Antibody Fv changes at the surface of a Dictyostelium peptidylprolyl isomerase

An arginine on a loop of the target, a peptidylprolyl isomerase from Dictyostelium, stands out at this site, offering both a positive charge and a long side chain to pack against. All structures and outcomes here were computed, and no affinity was measured.

Target sequence: MIGIVSKLIRQGTGKQALKGNLVTVHYTGKLDNNEGKKFDSSRDRSTPFSFVLGNSQVIKGWDEGVLNKKEGDLIELTIPPEFGYGNRAIGPIPAGSTLFFEVELLKVDQK

Starting Fv: VH: QVQLVESGGGLVKPGGSLRLSCAASGFTISSYDFTWIRQAPGQGLEWVSYIDRWNGATYYADSVKGRFTISRDNAKNSLFLQMNSLRVEDTAVYYCARHRYLIPNIVWGQGTTVTVSS VL: DIQMTQSPSSLSASVGDRVTITCRASQSIDDYLNWYQQKPGKAPKLLIYAAKNLESGVPSRFSGSGSGTDFTLTISSLQPEDFATYYCQQDYSGTYLTFGQGTRLEIK

Numbering runs sequentially along each chain. Each mutant was built from and compared with the reference, the best design so far, initially the starting Fv.

1. Heavy-chain leucine 102 was changed to phenylalanine and light-chain serine 93 to isoleucine. The leucine had rested on target Phe49, while the serine grazed Ala89. The pair was predicted to impair binding. No reliable pose emerged, leaving the cause open.

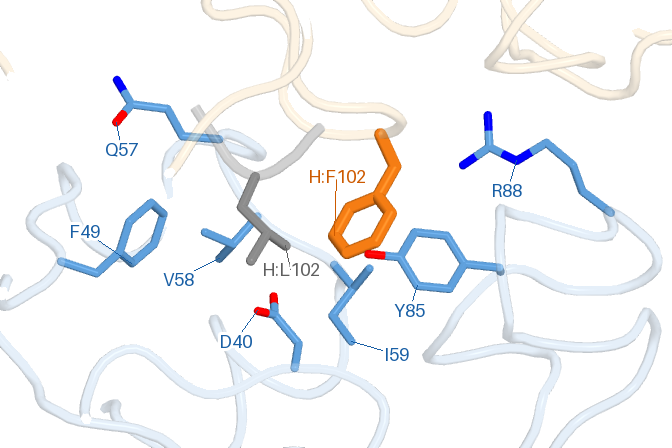
Heavy-chain leucine 102 to phenylalanine near target Phe49 and Tyr85, with the old side chain gray, the new one orange and target residues blue. Here and below, any dashes link polar atoms that lie close in one sampled model; some don't hold up in repeat predictions, and the text doesn't count them.

2. Light-chain tyrosine 32 went to aspartate and tyrosine 49 to proline. The first had packed against and hydrogen-bonded to target Arg88, and the second had bonded to the Asn55 backbone. The mutant scored below the reference and could not be placed confidently. Losing both rings may have outweighed any attraction between aspartate and arginine.

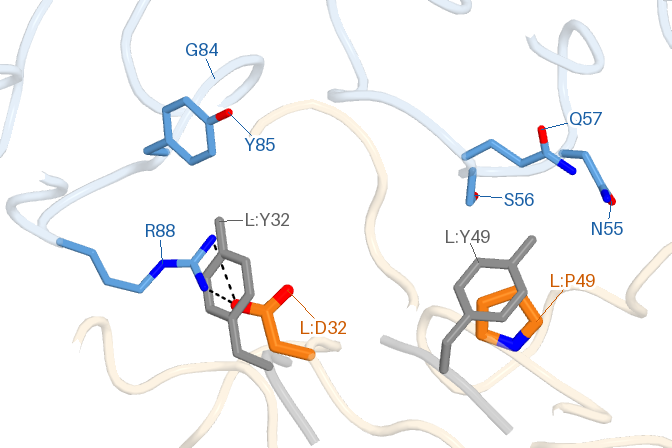
Light-chain tyrosine 32 to aspartate and tyrosine 49 to proline, with target Asn55 and Arg88.

3. Heavy-chain isoleucine 103, against target Phe49, became leucine, and light-chain tyrosine 32, against Arg88, became glutamate. A predicted loss followed. The pose was uncertain, so neither change could be singled out.

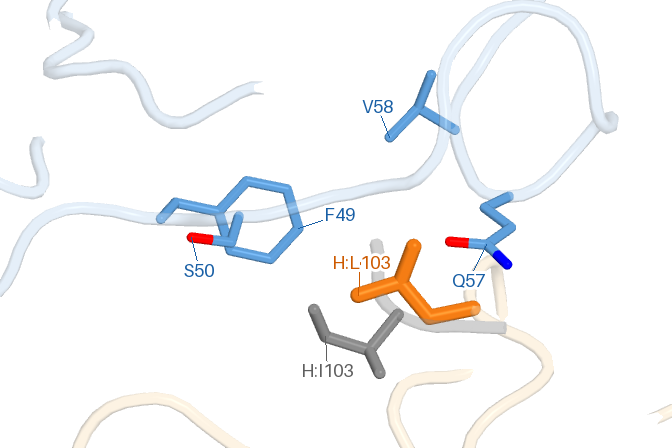
Heavy-chain isoleucine 103 to leucine near target Phe49 and Val58.

4. Light-chain tyrosine 92 was changed to leucine and glycine 94 to isoleucine. The tyrosine had lain against target Arg88, and the glycine had brushed Ile90. The score was essentially unchanged and the reference stayed. Without a dependable pose, tolerance of these changes remained tentative.

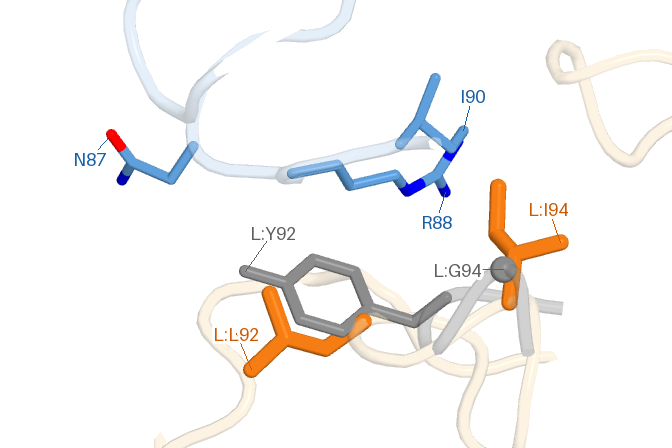
Light-chain tyrosine 92 to leucine and glycine 94 to isoleucine, with target Arg88 and Ile90.

5. Light-chain tyrosines 32, 49 and 92 all went to aspartate. Tyr32 and Tyr92 had flanked target Arg88, and Tyr49 had bonded to Asn55. This was expected to hurt binding, and the geometry was unresolved. Short carboxylates probably could not replace the surface of three rings.

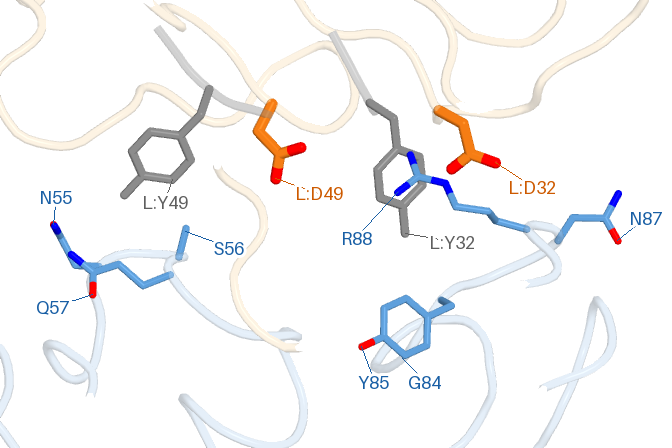
Light-chain tyrosines 32 and 49 to aspartate, with target Asn55, Tyr85 and Arg88.

6. This mutant combined heavy-chain serine 31 to aspartate, heavy-chain leucine 102 to glutamate and light-chain tyrosine 32 to glutamate. The old residues had contacted target Arg45, Phe49 and Arg88, respectively. It scored level with the reference and was not kept. In a shifted pose, Asp31 and Glu32 formed salt bridges with Arg45 and Arg88, while Glu102 met Val58 and hydrogen-bonded to Tyr85. Lost hydrogen bonds from heavy-chain Trp54 and light-chain Asp91 may have offset these additions.

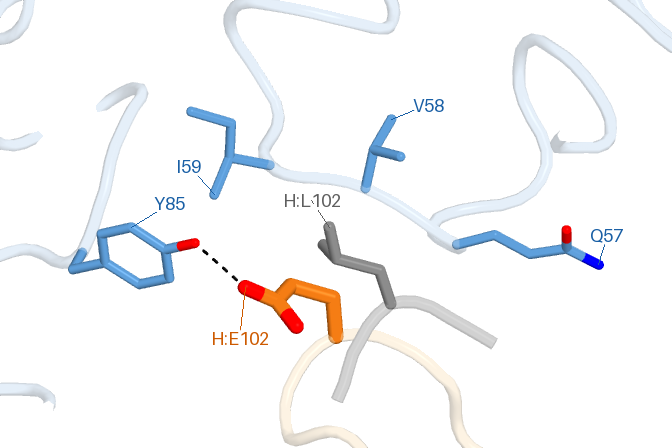
Heavy-chain leucine 102 to glutamate, with target Val58 and Tyr85.

7. Heavy-chain leucine 102 became tyrosine and isoleucine 103 became valine, while light-chain tyrosine 92 became arginine. The first two had shared target Phe49, and the third had touched Arg88. The mutant was inferior by the score and lacked a credible pose. A positive charge near Arg88 may have contributed.

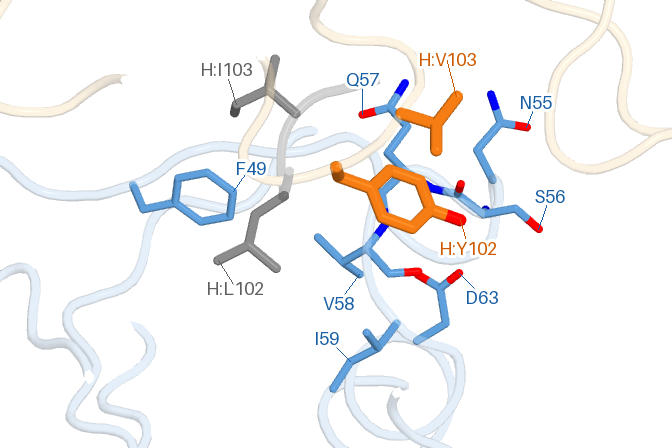
Heavy-chain leucine 102 to tyrosine and isoleucine 103 to valine, near target Phe49 and Ile59.

8. Heavy-chain serine 30 went to glutamate, light-chain aspartate 30 to asparagine and light-chain tyrosine 49 to glutamate. The serine had skimmed target Arg45, the aspartate had no stable partner, and the tyrosine had bonded to Asn55. Binding was predicted to be impaired. No firm pose was found, though the tyrosine's was the only clear contact at stake.

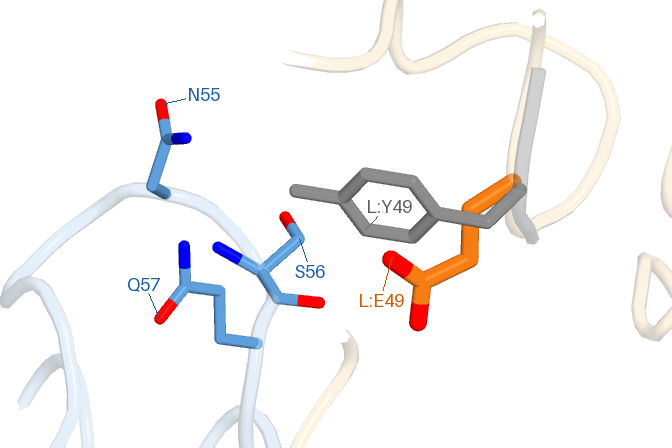
Light-chain tyrosine 49 to glutamate beside target Asn55, Ser56 and Gln57.

9. The changes were heavy-chain arginine 53 to glutamate, heavy-chain leucine 102 to arginine and light-chain tyrosine 92 to tryptophan. Arg53 had formed a salt bridge with target Asp40, close to the like-charged Arg45; the others had packed on Phe49 and Arg88. The result was a predicted loss, with no trustworthy pose. Glutamate might have been repelled by Asp40.

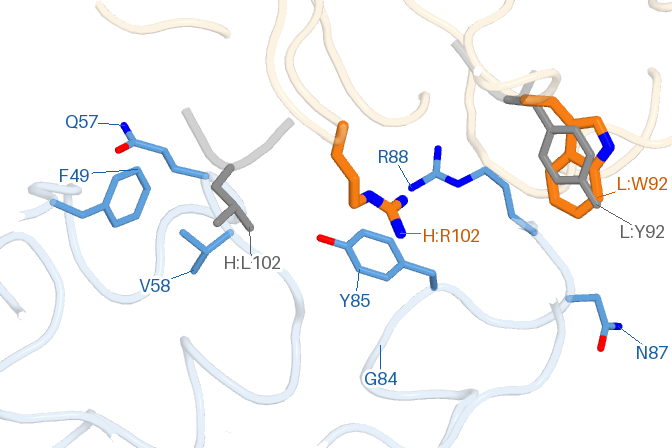
Heavy-chain leucine 102 to arginine and light-chain tyrosine 92 to tryptophan, with target Phe49 and Arg88.

10. Heavy-chain arginine 53 became alanine, light-chain tyrosine 49 asparagine and light-chain glycine 94 phenylalanine. They had bridged to target Asp40, bonded to Asn55 and grazed Ile90, respectively. The mutant scored below the reference, its placement uncertain. Shortening two contacting side chains plausibly left gaps.

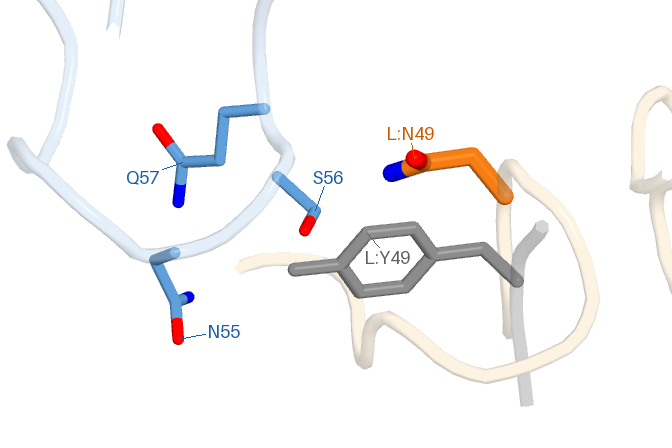
Light-chain tyrosine 49 to asparagine beside target Asn55, Ser56 and Gln57.

11. Heavy-chain arginine 100 was changed to histidine, light-chain serine 93 to aspartate and light-chain tyrosine 96 to arginine. Only the serine had made contact, lightly, with target Ala89. Predicted binding hardly moved, and the starting Fv remained the reference. His100 reached Phe49 and light-chain Asp91 gained a salt bridge with Arg88, perhaps balanced by the loss of light-chain Tyr32's hydrogen bond to that arginine.

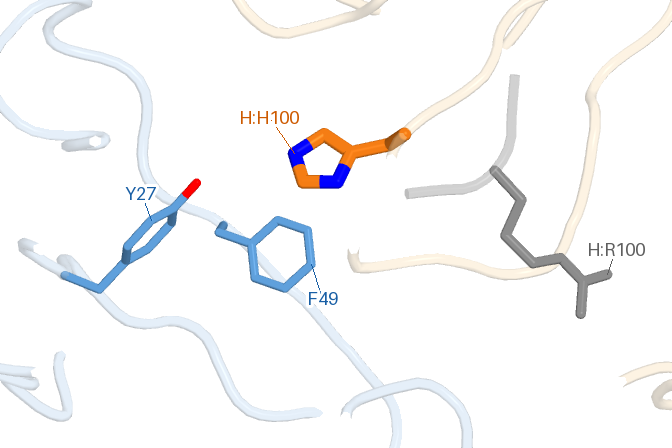
Heavy-chain arginine 100 to histidine, with target Tyr27 and Phe49.

12. Heavy-chain tyrosine 101 went to methionine, light-chain tyrosine 32 to glutamate and light-chain serine 93 to glutamine. Tyr101 had packed on target Tyr85 and Ile90, Tyr32 had held Arg88, and Ser93 had brushed Ala89. The combination was expected to hurt. No convincing pose was available to explain why.

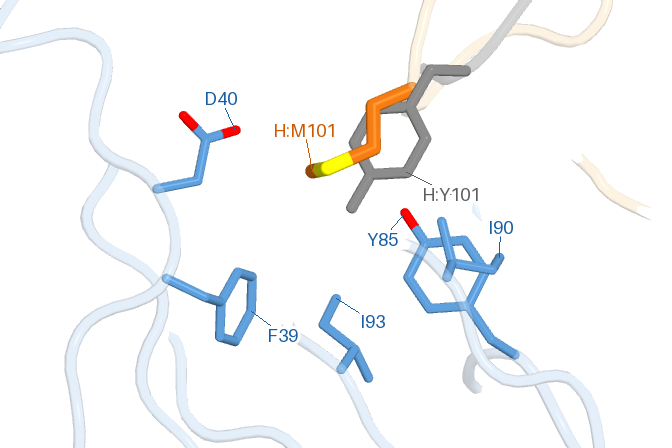
Heavy-chain tyrosine 101 to methionine among target Phe39, Tyr85, Ile90 and Ile93.

13. Heavy-chain serine 30 became aspartate and light-chain serine 93 became valine. Both had been peripheral, near target Arg45 and Ala89, respectively. The mutant was inferior by the score. Its pose was unreliable, and such faint original contacts did not account for the loss.

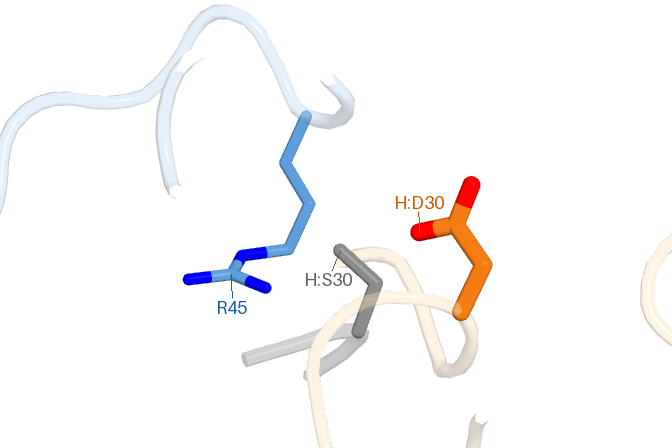
Heavy-chain serine 30 to aspartate near target Arg45.

14. Heavy-chain arginine 53, the partner of target Asp40, was changed to tryptophan, and heavy-chain arginine 100, without a steady contact, to histidine. The pair was predicted to improve binding and became the reference. Trp53 packed against Asp40 and His100 against Phe49. Heavy-chain Tyr101 added contacts with Phe39 and Ile93 and a backbone hydrogen bond to Tyr85, although Trp54 lost its bond to Phe39. Tryptophan may have removed repulsion from Arg45 while supplying bulk that alanine and glutamate lacked, but its contribution was not isolated.

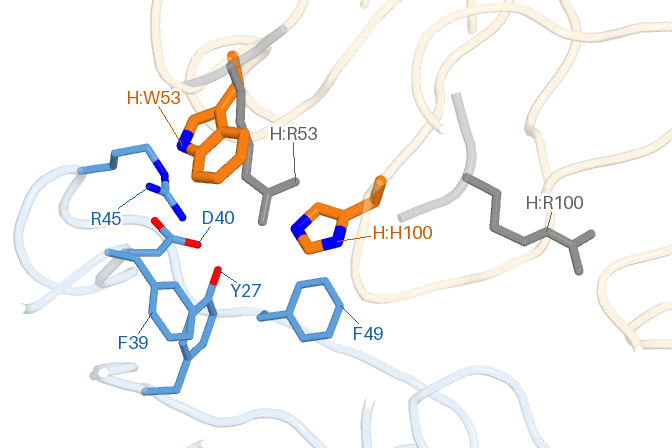
Heavy-chain arginine 53 to tryptophan and arginine 100 to histidine, with target Asp40, Arg45 and Phe49.

15. Heavy-chain tyrosine 101 and proline 104 both went to leucine, and light-chain tyrosine 92 to phenylalanine. Tyr101 had packed among target Phe39, Asp40, Tyr85, Ile90 and Ile93, hydrogen-bonding to Asp40 and Tyr85. Pro104 had touched Gln57, and Tyr92 had held Arg88. The predicted gain was large, and all three changes were carried forward. Leu101 preserved the packing but not the Asp40 bond, and Phe92 extended to Asn87. Leu104 covered Gln57, Val58 and Ile59 and made a backbone-to-backbone hydrogen bond with Gln57, plausibly using the amide hydrogen that proline lacks. Heavy-chain Leu102 also reached Ile59 and Phe101, suggesting a better-seated CDR-H3, though no single change could be credited.

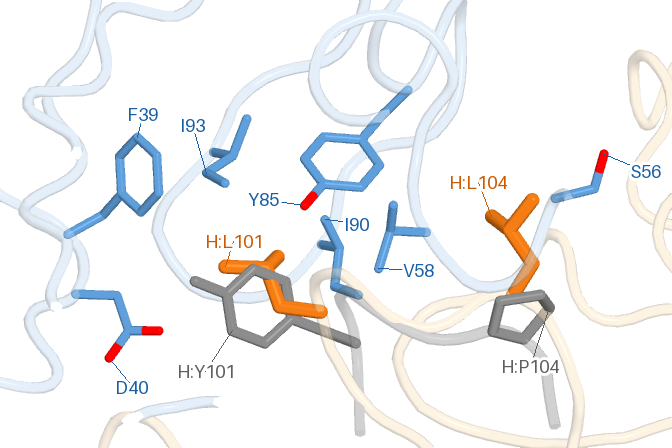
Heavy-chain tyrosine 101 and proline 104 to leucine, with target Phe39, Val58, Tyr85 and Ile90.

16. Heavy-chain serine 31 became aspartate, heavy-chain histidine 99 arginine and light-chain tyrosine 32 tryptophan. The serine had packed on target Arg45, the histidine had no lasting contact, and the tyrosine had lain on Arg88 while bonding to the Tyr85 backbone. The mutant scored above the reference and replaced it. Asp31 formed a salt bridge with Arg45, and Trp32 kept the tyrosine's contacts while also packing on Tyr85. These additions may have outweighed a few lost contacts and the proximity of Arg99 to the like-charged Arg88.

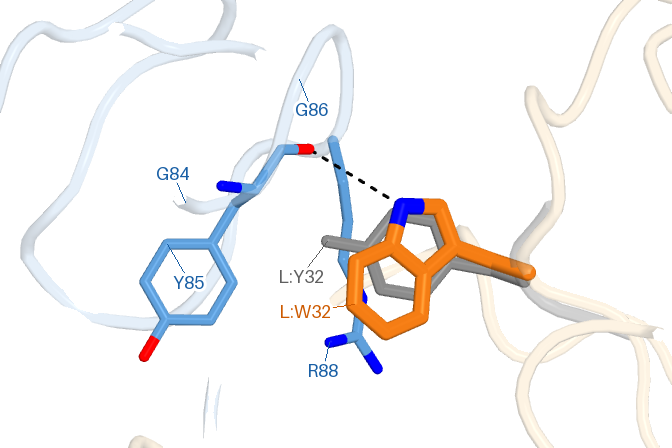
Light-chain tyrosine 32 to tryptophan, with target Tyr85 and Arg88.

Mutant 16 was the best design overall, scoring far above the starting Fv with a confidently modelled interface. It combined the changes of mutants 14, 15 and 16.

Final Fv: VH: QVQLVESGGGLVKPGGSLRLSCAASGFTISDYDFTWIRQAPGQGLEWVSYIDWWNGATYYADSVKGRFTISRDNAKNSLFLQMNSLRVEDTAVYYCARRHLLILNIVWGQGTTVTVSS VL: DIQMTQSPSSLSASVGDRVTITCRASQSIDDWLNWYQQKPGKAPKLLIYAAKNLESGVPSRFSGSGSGTDFTLTISSLQPEDFATYYCQQDFSGTYLTFGQGTRLEIK

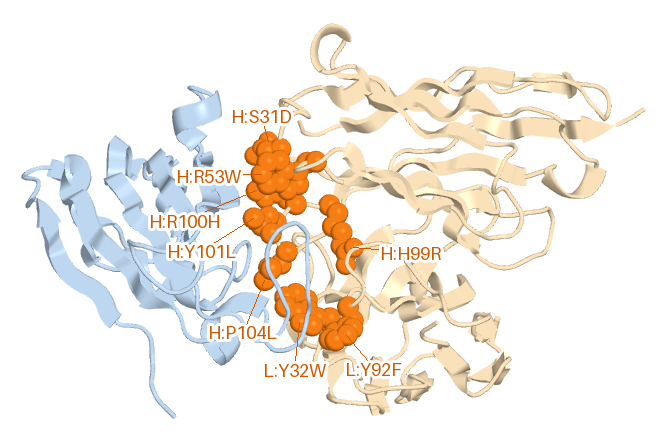
The final complex, with the target pale blue, the Fv pale orange and side chains differing from the start as orange spheres.

The predictions favored a hydrophobic CDR-H3 at the centre of the site. Heavy-chain Leu101 met target Phe39, Tyr85, Ile90 and Ile93; Leu102 met Tyr27, Phe49, Trp62 and Phe101; and His100 and Ile103 covered Phe49. Leu104 added packing on Val58 and Ile59 and a backbone bond to Gln57. Around target Arg88, the predictions favored light-chain Trp32 and Phe92, with Asp91 supplying the countercharge. At the edges, they favored heavy-chain Asp31 opposite Arg45, Trp53 against Asp40 and Trp54 against Gly91 and Pro92, with light-chain Asp30 bonding to Asn87 and Tyr49 to Ser56.

Since changes always came in groups, the cautions are tentative. The predictions disfavored mutants that replaced light-chain Tyr49, put aromatics or arginine at heavy-chain 102, or placed acids at heavy-chain 30 or charges at light-chain 92. Trading the ring at light-chain 32 for an acid never brought a predicted gain, even when a salt bridge formed.